# Fitting a nanobody to ClpS, side chain by side chain

A protein surface that mixes oily and polar groups makes competing demands on a binder. Covering methionines and leucines is usually favorable, but covering the carboxylates and amides beside them strips away water, a cost that new hydrogen bonds must repay. This site on ClpS, the ATP-dependent Clp protease adapter protein of Aliivibrio fischeri, posed that problem for a 116-residue nanobody.

Target sequence: MSKLYEWISPDSDVLEQEKTELRPPSMYKVVLNNDDYTPMEFVVEVLDKFFSMDLEKATQLMLTVHYEGKAVCGTFTAEVAETKVAQVNTYSRDNEHPLLCTMEQA

Starting nanobody: QLQLVESGGGLVQAGGSMRLSCAASGTIEYYLIGWHRQAPGKQRELVAKINFVDIEYDDSVKGRFTISRDNTKNTVYLQMNSLKVEDTAVYYCAAERLWGGGLEYWGQGTQVTVSS

The predicted pose of the binder on its target:
Amino acid sequence: MSKLYEWISPDSDVLEQEKTELRPPSMYKVVLNNDDYTPMEFVVEVLDKFFSMDLEKATQLMLTVHYEGKAVCGTFTAEVAETKVAQVNTYSRDNEHPLLCTMEQA
Amino acid sequence: QLQLVESGGGLVQAGGSMRLSCAASGTIEYYLIGWHRQAPGKQRELVAKINFVDIEYDDSVKGRFTISRDNTKNTVYLQMNSLKVEDTAVYYCAAERLWGGGLEYWGQGTQVTVSS
Repeated sequence: MSKLYEWISPDSDVLEQEKTELRPPSMYKVVLNNDDYTPMEFVVEVLDKFFSMDLEKATQLMLTVHYEGKAVCGTFTAEVAETKVAQVNTYSRDNEHPLLCTMEQA
Repeated sequence: QLQLVESGGGLVQAGGSMRLSCAASGTIEYYLIGWHRQAPGKQRELVAKINFVDIEYDDSVKGRFTISRDNTKNTVYLQMNSLKVEDTAVYYCAAERLWGGGLEYWGQGTQVTVSS
């Protein structure tokens, strides 16, 4: 009753890892989304604090959001993008603002 | 709430110049600020707009009007040169938020009359 499990072949894992190693790492856009309630002063603060944007760059980003609904703050590896999104969203909620940061594959 | 007060309007002869001022009750750095005008019997139209990075003019005033701002005085200016009778209108200052949907603040307007 035990004849089927003797030859489960484990060797395909090496080939799958080899294929994965040949692909470049995925990059992610970190995106800030418009809303009707977040004060503009707070948006400028977030862009400075987490993306090192001065007022000129923050204004350019806010103009893009004004006309398009969202804008890219930067492009990062998955782990860095996840950290940026979490930092912005946590900071926004701690300050009782609905500002929403998201990420999407580049 | 941002409050806006226009000044500088009046009577001027065609070919003349006039400078309008729009004084704001608070910082203007985060706003899209514009001058609009409404001639008798016509719809209100954008004349010029300014934000921290960009300036835009209606084609009818390019080369004749210059918008500028002084952030330390929270004031936006409209320098109007080579005035024409068709520039006669009530001129309004307006401010629009760059974040959120469509919240606008308007001044009460200043009359500009260009005589031939």

All structures and outcomes here were predicted computationally, and none was tested by experiment. Residues are numbered sequentially along each chain, with no antibody numbering scheme.

Each variant was built on and compared with the template, meaning the best design up to that point. The first template was the starting nanobody, which met ClpS with all three binding loops: CDR1, CDR2 and CDR3.

## 1. G100T

Modeling suggested that, upon the CDR3 substitution G100T, the binder lost much of its affinity. The glycine backbone had hydrogen-bonded to target N34 and to the backbone of target D35, whereas the variant could not be placed reliably. A branched threonine may have crowded this close approach or resisted a backbone shape that glycine adopts easily.

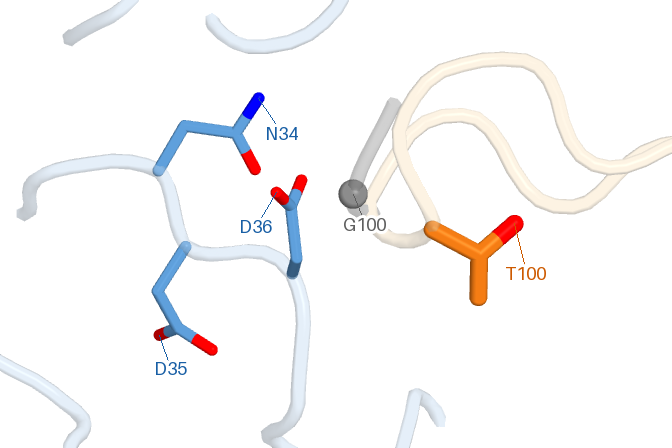
G100T laid onto the template's pose, with the old residue in gray, the new in orange, and target N34, D35 and D36 in blue. The close-ups each come from a single predicted structure, whose polar contacts are dashed; the text counts only contacts that most of the models share.

## 2. Y30K and Y31V

There was reason to expect that Y30K with Y31V, both in CDR1, made binding far weaker. Y30 had rested against target M40, E41, V44 and L55, and Y31 against M40. No dependable binding geometry remained, perhaps because the rings had covered this largely oily patch, though neither substitution could be blamed individually.

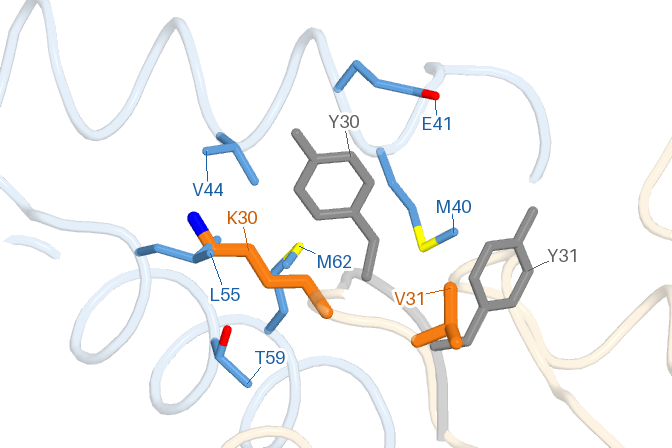
Y30K and Y31V overlaid on the template's pose, near target M40, E41, V44 and L55.

## 3. E29K and W99M

With E29K in CDR1 and W99M in CDR3, affinity was predicted to decrease. E29 had touched target L55. W99 had filled a pocket lined by target L32, N33, N34, D35, V43, M62, V65 and L99, hydrogen-bonding to D35. The variant's placement was uncertain. Methionine lacks tryptophan's broad ring and hydrogen-bond donor, although the charge reversal may also have mattered.

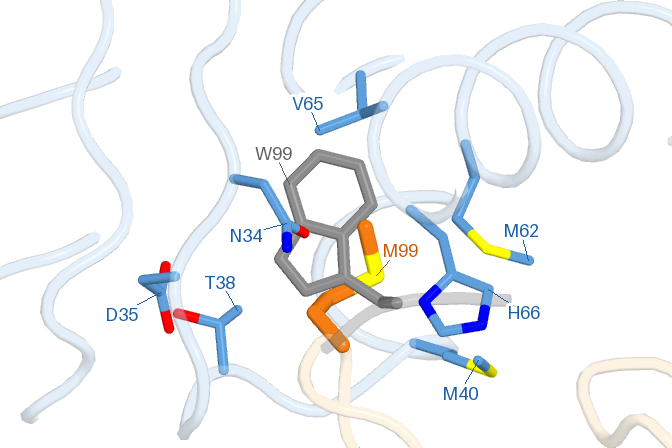
W99M among target N34, D35, M62, V65 and H66.

## 4. E29R and V53D

The binder bearing E29R in CDR1 and V53D in CDR2 was expected to stick far worse than the template. E29 had met target L55, and V53 target E56, T59 and Q60, but no trustworthy arrangement emerged afterward. Repulsion between the new aspartate and target E56 was one plausible cause, inseparable here from the arginine's effect.

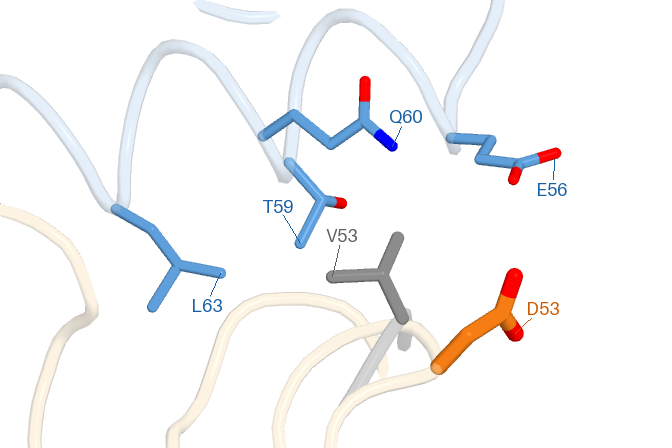
V53D superimposed on the template's pose, beside target E56, T59, Q60 and L63.

## 5. Y30F and G100S

Modeling suggested that Y30F with G100S sharply reduced affinity. The variant had no clear docking position, leaving in doubt both CDR1's packing around target M40 and CDR3's hydrogen bonds to target N34 and D35. Like the earlier threonine, serine may have disturbed the glycine turn, but the loss of tyrosine's hydroxyl could also have contributed.

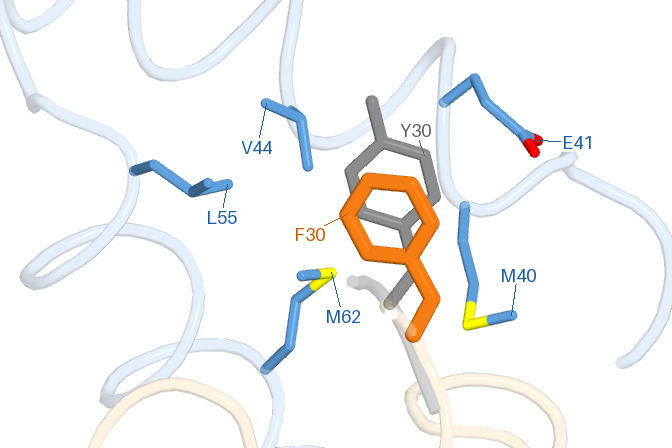
Y30F beside target M40, E41, V44, L55 and M62.

## 6. N51V and F52V

There was reason to expect that the CDR2 substitutions N51V and F52V made binding stronger. Binder position 51 only grazed target T59 and L63, before and after. V52 kept phenylalanine's contacts with target E56 and T59 but gave up L55. Elsewhere, binder L98 gained target H66, and binder V53 left T59. Compact valines may have seated the loop more comfortably. This variant became the template.

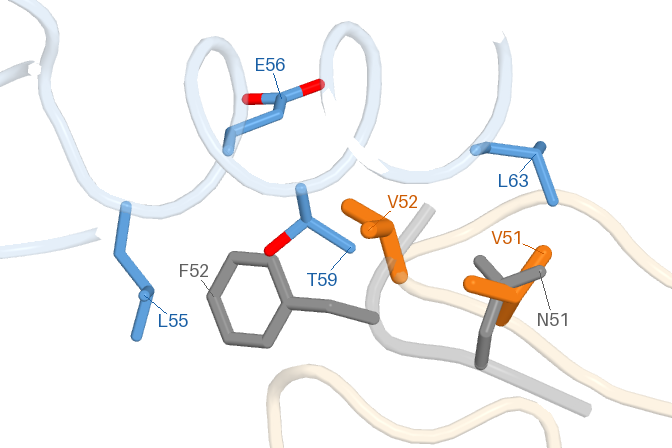
N51V and F52V facing target L55, E56, T59 and L63.

## 7. V52F

With V52F alone, predicted affinity decreased. Valine had lain against target E56 and T59, while the restored ring met M40, T59 and M62 in a shifted pose. Binder Y30 lost target V44, and binder Y31 and R97 lost M40. This reversal supported a benefit from V52 itself, perhaps because a larger residue displaced the other loops.

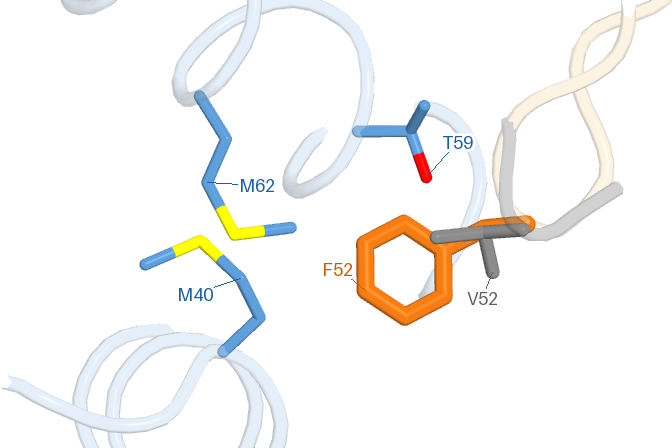
V52F near target M40, T59 and M62, with the old binder laid onto the new pose.

## 8. V52F and D54V

The binder bearing V52F and D54V in CDR2 was predicted to stick worse than the template. D54 had lacked a steady partner, and V54 reached target T59. F52 kept target T59 and traded E56 for V44 and L55, while binder Y30 again lost V44 and Y31 lost M40. The ring may have been competing with CDR1, masking any benefit from V54.

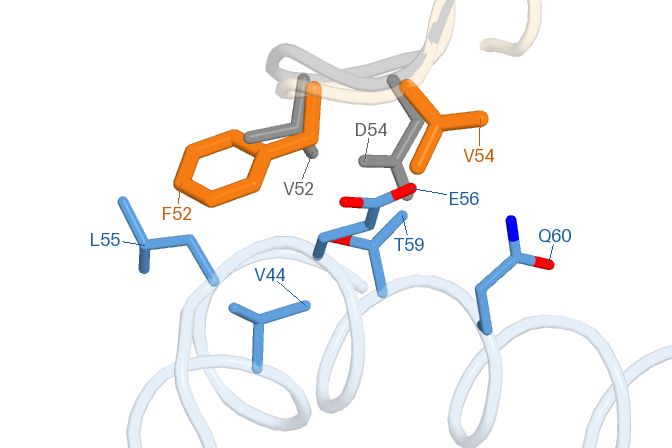
V52F and D54V near target V44, L55 and T59, with the old binder aligned to the new pose.

## 9. Y30H

Modeling suggested that, upon Y30H in CDR1, the binder lost a great deal of affinity. In this template, Y30 had covered target M40, E41, V44, T59 and M62 and hydrogen-bonded to E41. Histidine merely brushed M40. Its smaller, more polar ring apparently could neither span the patch nor reach the carboxylate.

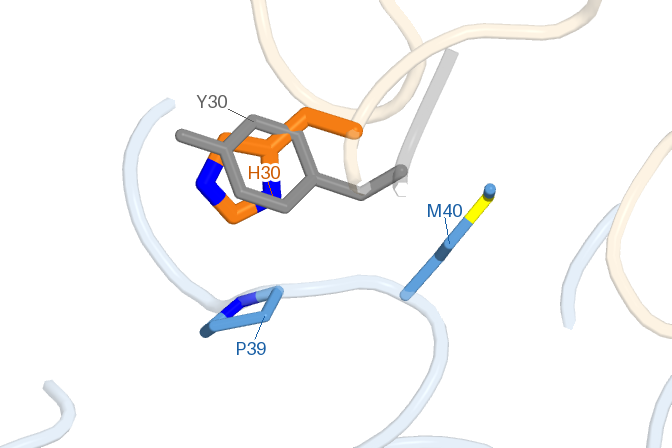
Y30H beside target P39 and M40, with the old binder overlaid on the new pose.

## 10. E96T

There was reason to expect that E96T in CDR3 strengthened binding. Glutamate had pressed against target H66 and hydrogen-bonded to it, whereas threonine hardly reached it. Binder W99 gained target T38, and binder G101 lost its backbone hydrogen bond to target D36. These contacts did not readily explain the gain, though burying glutamate's charge may have cost more than its bond returned. E96T joined the template.

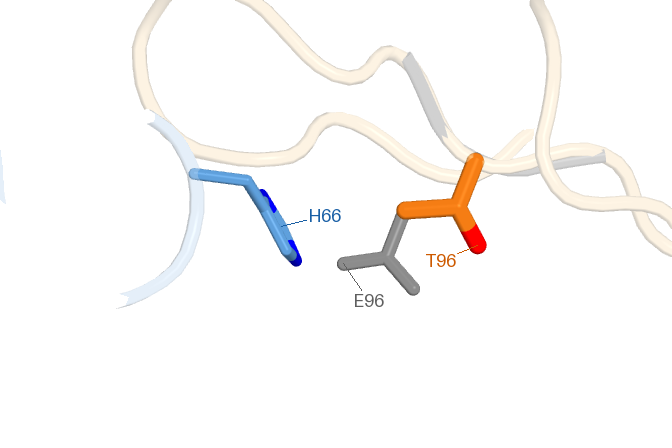
E96T next to target H66.

## 11. V52F

With V52F on the updated template, affinity was expected to fall. The ring kept valine's contacts with target E56 and T59 and added L55, while binder G101 recovered its hydrogen bond to target D36. The added contacts left the decline unexplained, but the preference for valine matched variant 7.

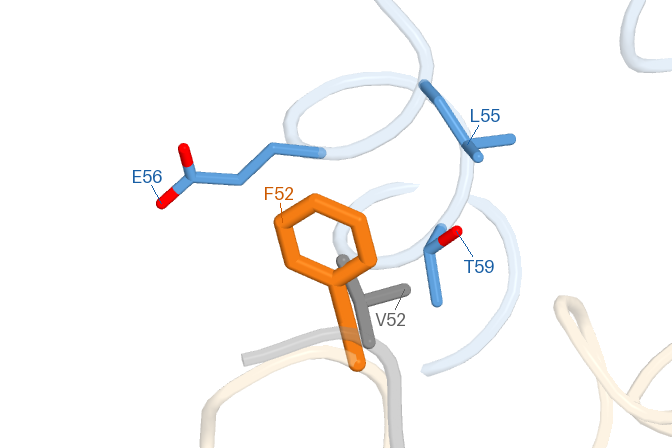
V52F against target L55, E56 and T59.

## 12. V51L and V52F

The binder bearing V51L and V52F was modeled as sticking far worse than the template. L51 leaned on target T59 and L63, which valine had only skimmed, and F52 exchanged target E56 for V44, L55 and M62. Binder E29, Y30 and W99 lost target L55, M62 and T38, respectively. The extra bulk in CDR2 seemed to come at the other loops' expense.

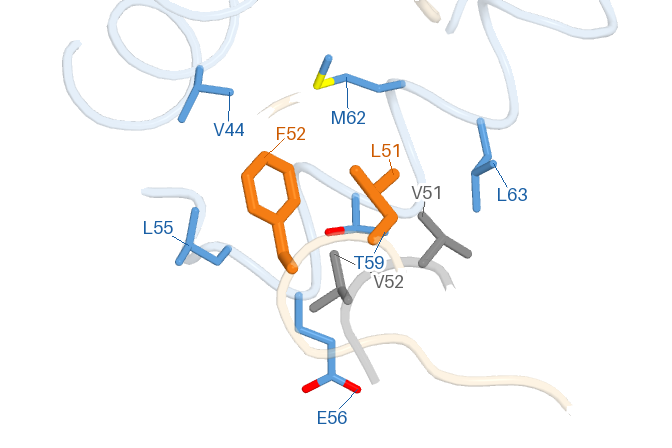
V51L and V52F among target V44, L55, T59, M62 and L63.

## 13. L32I and G102A

Modeling suggested that, upon L32I in CDR1 and G102A in CDR3, the binder lost affinity. Binder L32 had lightly touched target L63 and Y67, and isoleucine settled against L63 and H66. Alanine lost glycine's faint contact with H66.

Binder R97 gained a backbone hydrogen bond to target H66 and W99 reached target M40, but binder E29, V52 and L98 lost target L55, E56 and H66, respectively. The trade appeared unfavorable, with neither substitution's share isolated.

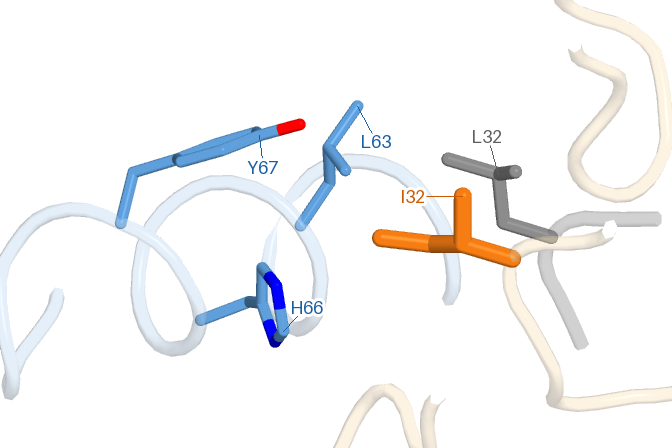
L32I beside target L63, H66 and Y67.

## 14. V51L

There was reason to expect that V51L alone made binding weaker. Leucine turned valine's glancing contact with target T59 and L63 into firmer packing, so lost contacts offered no explanation. The longer side chain may have fitted awkwardly between CDR2 and the target helix.

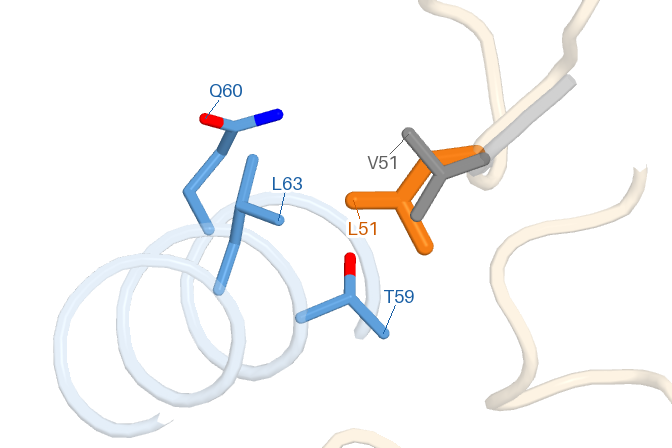
V51L facing target T59, Q60 and L63.

## 15. G101Y

With G101Y in CDR3, affinity was predicted to drop. Glycine had scarcely met target D36, while tyrosine hydrogen-bonded to it through the backbone and lay against target N34. Binder R97 also gained a backbone hydrogen bond to target H66. However, binder E29, V52 and W99 lost target L55, E56 and T38, respectively, suggesting that making room for the ring unsettled the wider interface.

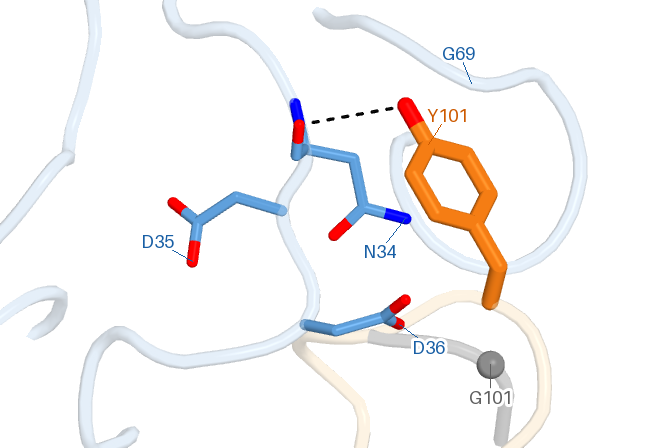
G101Y near target N34, D35, D36 and G69.

## 16. D54Y

The binder bearing D54Y in CDR2 was expected to stick less well than the template. Aspartate had just grazed target Q60, whereas tyrosine covered T59 and Q60 and hydrogen-bonded to Q60. Binder G101 regained its bond to target D36, but V52 slid from target E56 to L55, and binder E29 and Y30 lost L55 and M62, respectively. A large ring may have bought local contacts at the cost of overall fit.

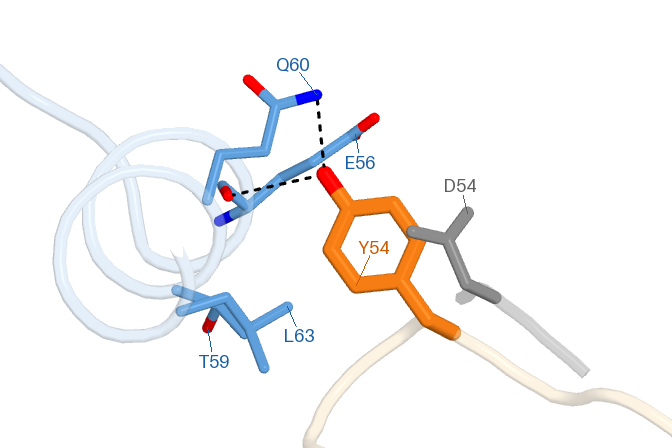
D54Y beside target E56, T59, Q60 and L63.

## 17. V52Y and G100T

Modeling suggested that V52Y with G100T cost the binder much of its affinity. V52 had contacted target E56 and T59, and G100 had hydrogen-bonded to target N34 and D35. The variant found no convincing placement. G100T alone had been very damaging on the starting design, so it may have sufficed here, leaving tyrosine's role unknown.

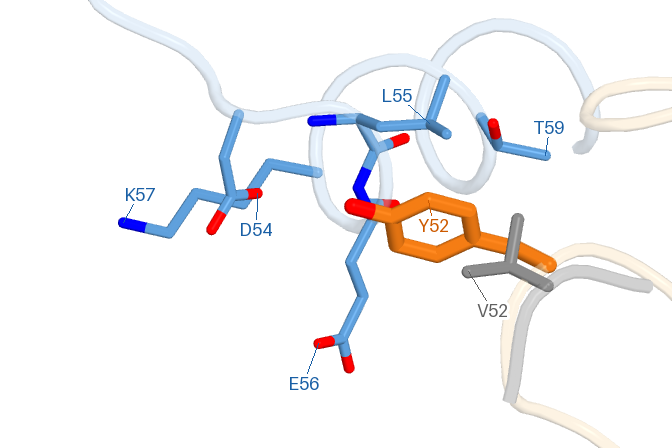
V52Y laid onto the template's pose, near target L55, E56 and T59.

## 18. V52K and W99Y

There was reason to expect that V52K with W99Y made binding far weaker. V52 had sat against target E56 and T59, and W99 had filled its pocket while bonding to target D35. Neither replacement could be located with confidence. Tyrosine may have filled the pocket poorly, or the long, charged lysine may have disrupted CDR2's fit.

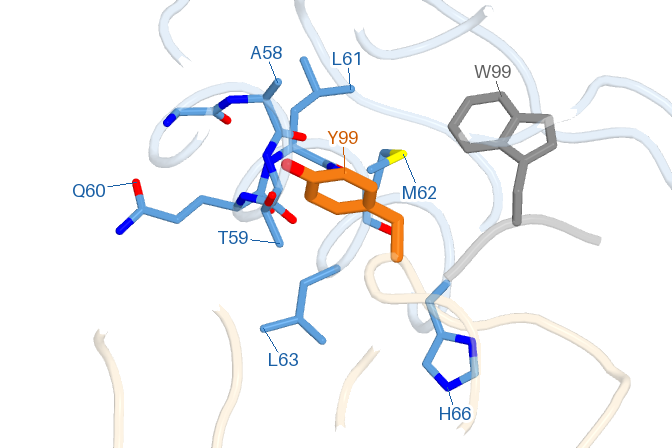
W99Y superimposed on the template's pose, with target residues including T59, M62, L63 and H66.

## 19. I33V and D54V

With I33V in CDR1 and D54V in CDR2, affinity was predicted to increase. Binder position 33 had no steady target contact in either form. V54 replaced aspartate's marginal touch on target Q60 with packing against T59, Q60 and L63. Binder L32, V51 and V52 gained packing against target Y67, T59 and L55, respectively, while binder E29 lost L55 and Y30 lost V44 and M62.

A small nonpolar residue plausibly suited this helix face better than a carboxylate, although I33V could have helped indirectly. Both substitutions were kept.

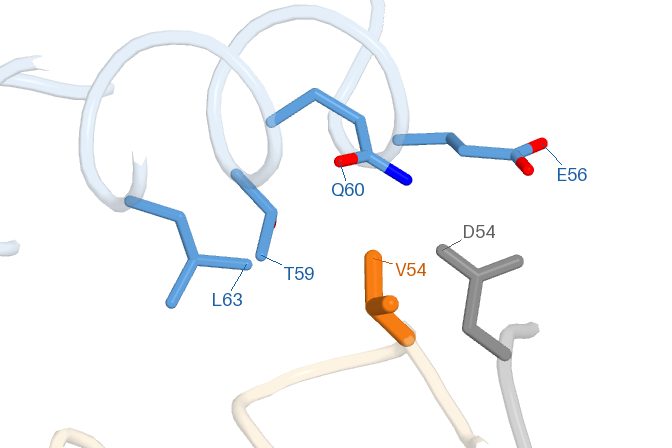
D54V against target E56, T59, Q60 and L63.

## What this site wants from a binder

Variant 19 was the best design overall. It carried I33V, N51V, F52V, D54V and E96T, had a confidently modeled interface, and was predicted to bind far better than the start.

Final nanobody: QLQLVESGGGLVQAGGSMRLSCAASGTIEYYLVGWHRQAPGKQRELVAKIVVVVIEYDDSVKGRFTISRDNTKNTVYLQMNSLKVEDTAVYYCAATRLWGGGLEYWGQGTQVTVSS

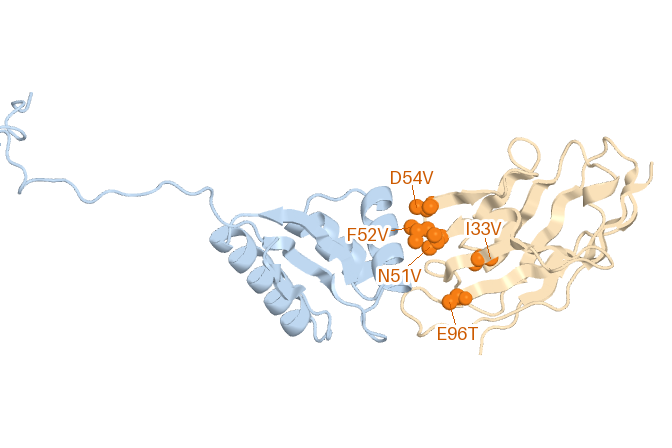
The final complex, with ClpS in pale blue, the binder in pale orange, and side chains that differ from the start as orange spheres.

The predictions favor tryptophan at binder position 99 as the anchor. In the final design it lay among target N34, M40, V43, M62, V65, H66 and L99, hydrogen-bonding to the M62 backbone and, through its own backbone, to H66. Its replacements fared poorly, though each came with another substitution. Beside it, binder L98 covered target M40, L63 and H66, and binder R97 hydrogen-bonded to the backbone of target D36.

They also favor tyrosine at binder position 30, over target M40 and E41, and glycine at binder positions 100 and 101. The early hydrogen bonds of those glycines were not among the final contacts, so their value may lie in the shape of the loop. At binder position 96, neutral threonine is preferred to glutamate.

Along the target helix from L55 to L63, the predictions favor compact nonpolar side chains, with valine at binder positions 51 through 54. They argue against leucine at 51, aromatic rings at 52 or 54 and, less certainly, a negative charge at 53. Larger residues often added local contacts while predicted affinity fell, so a new contact is best judged by what happens to the rest of the interface.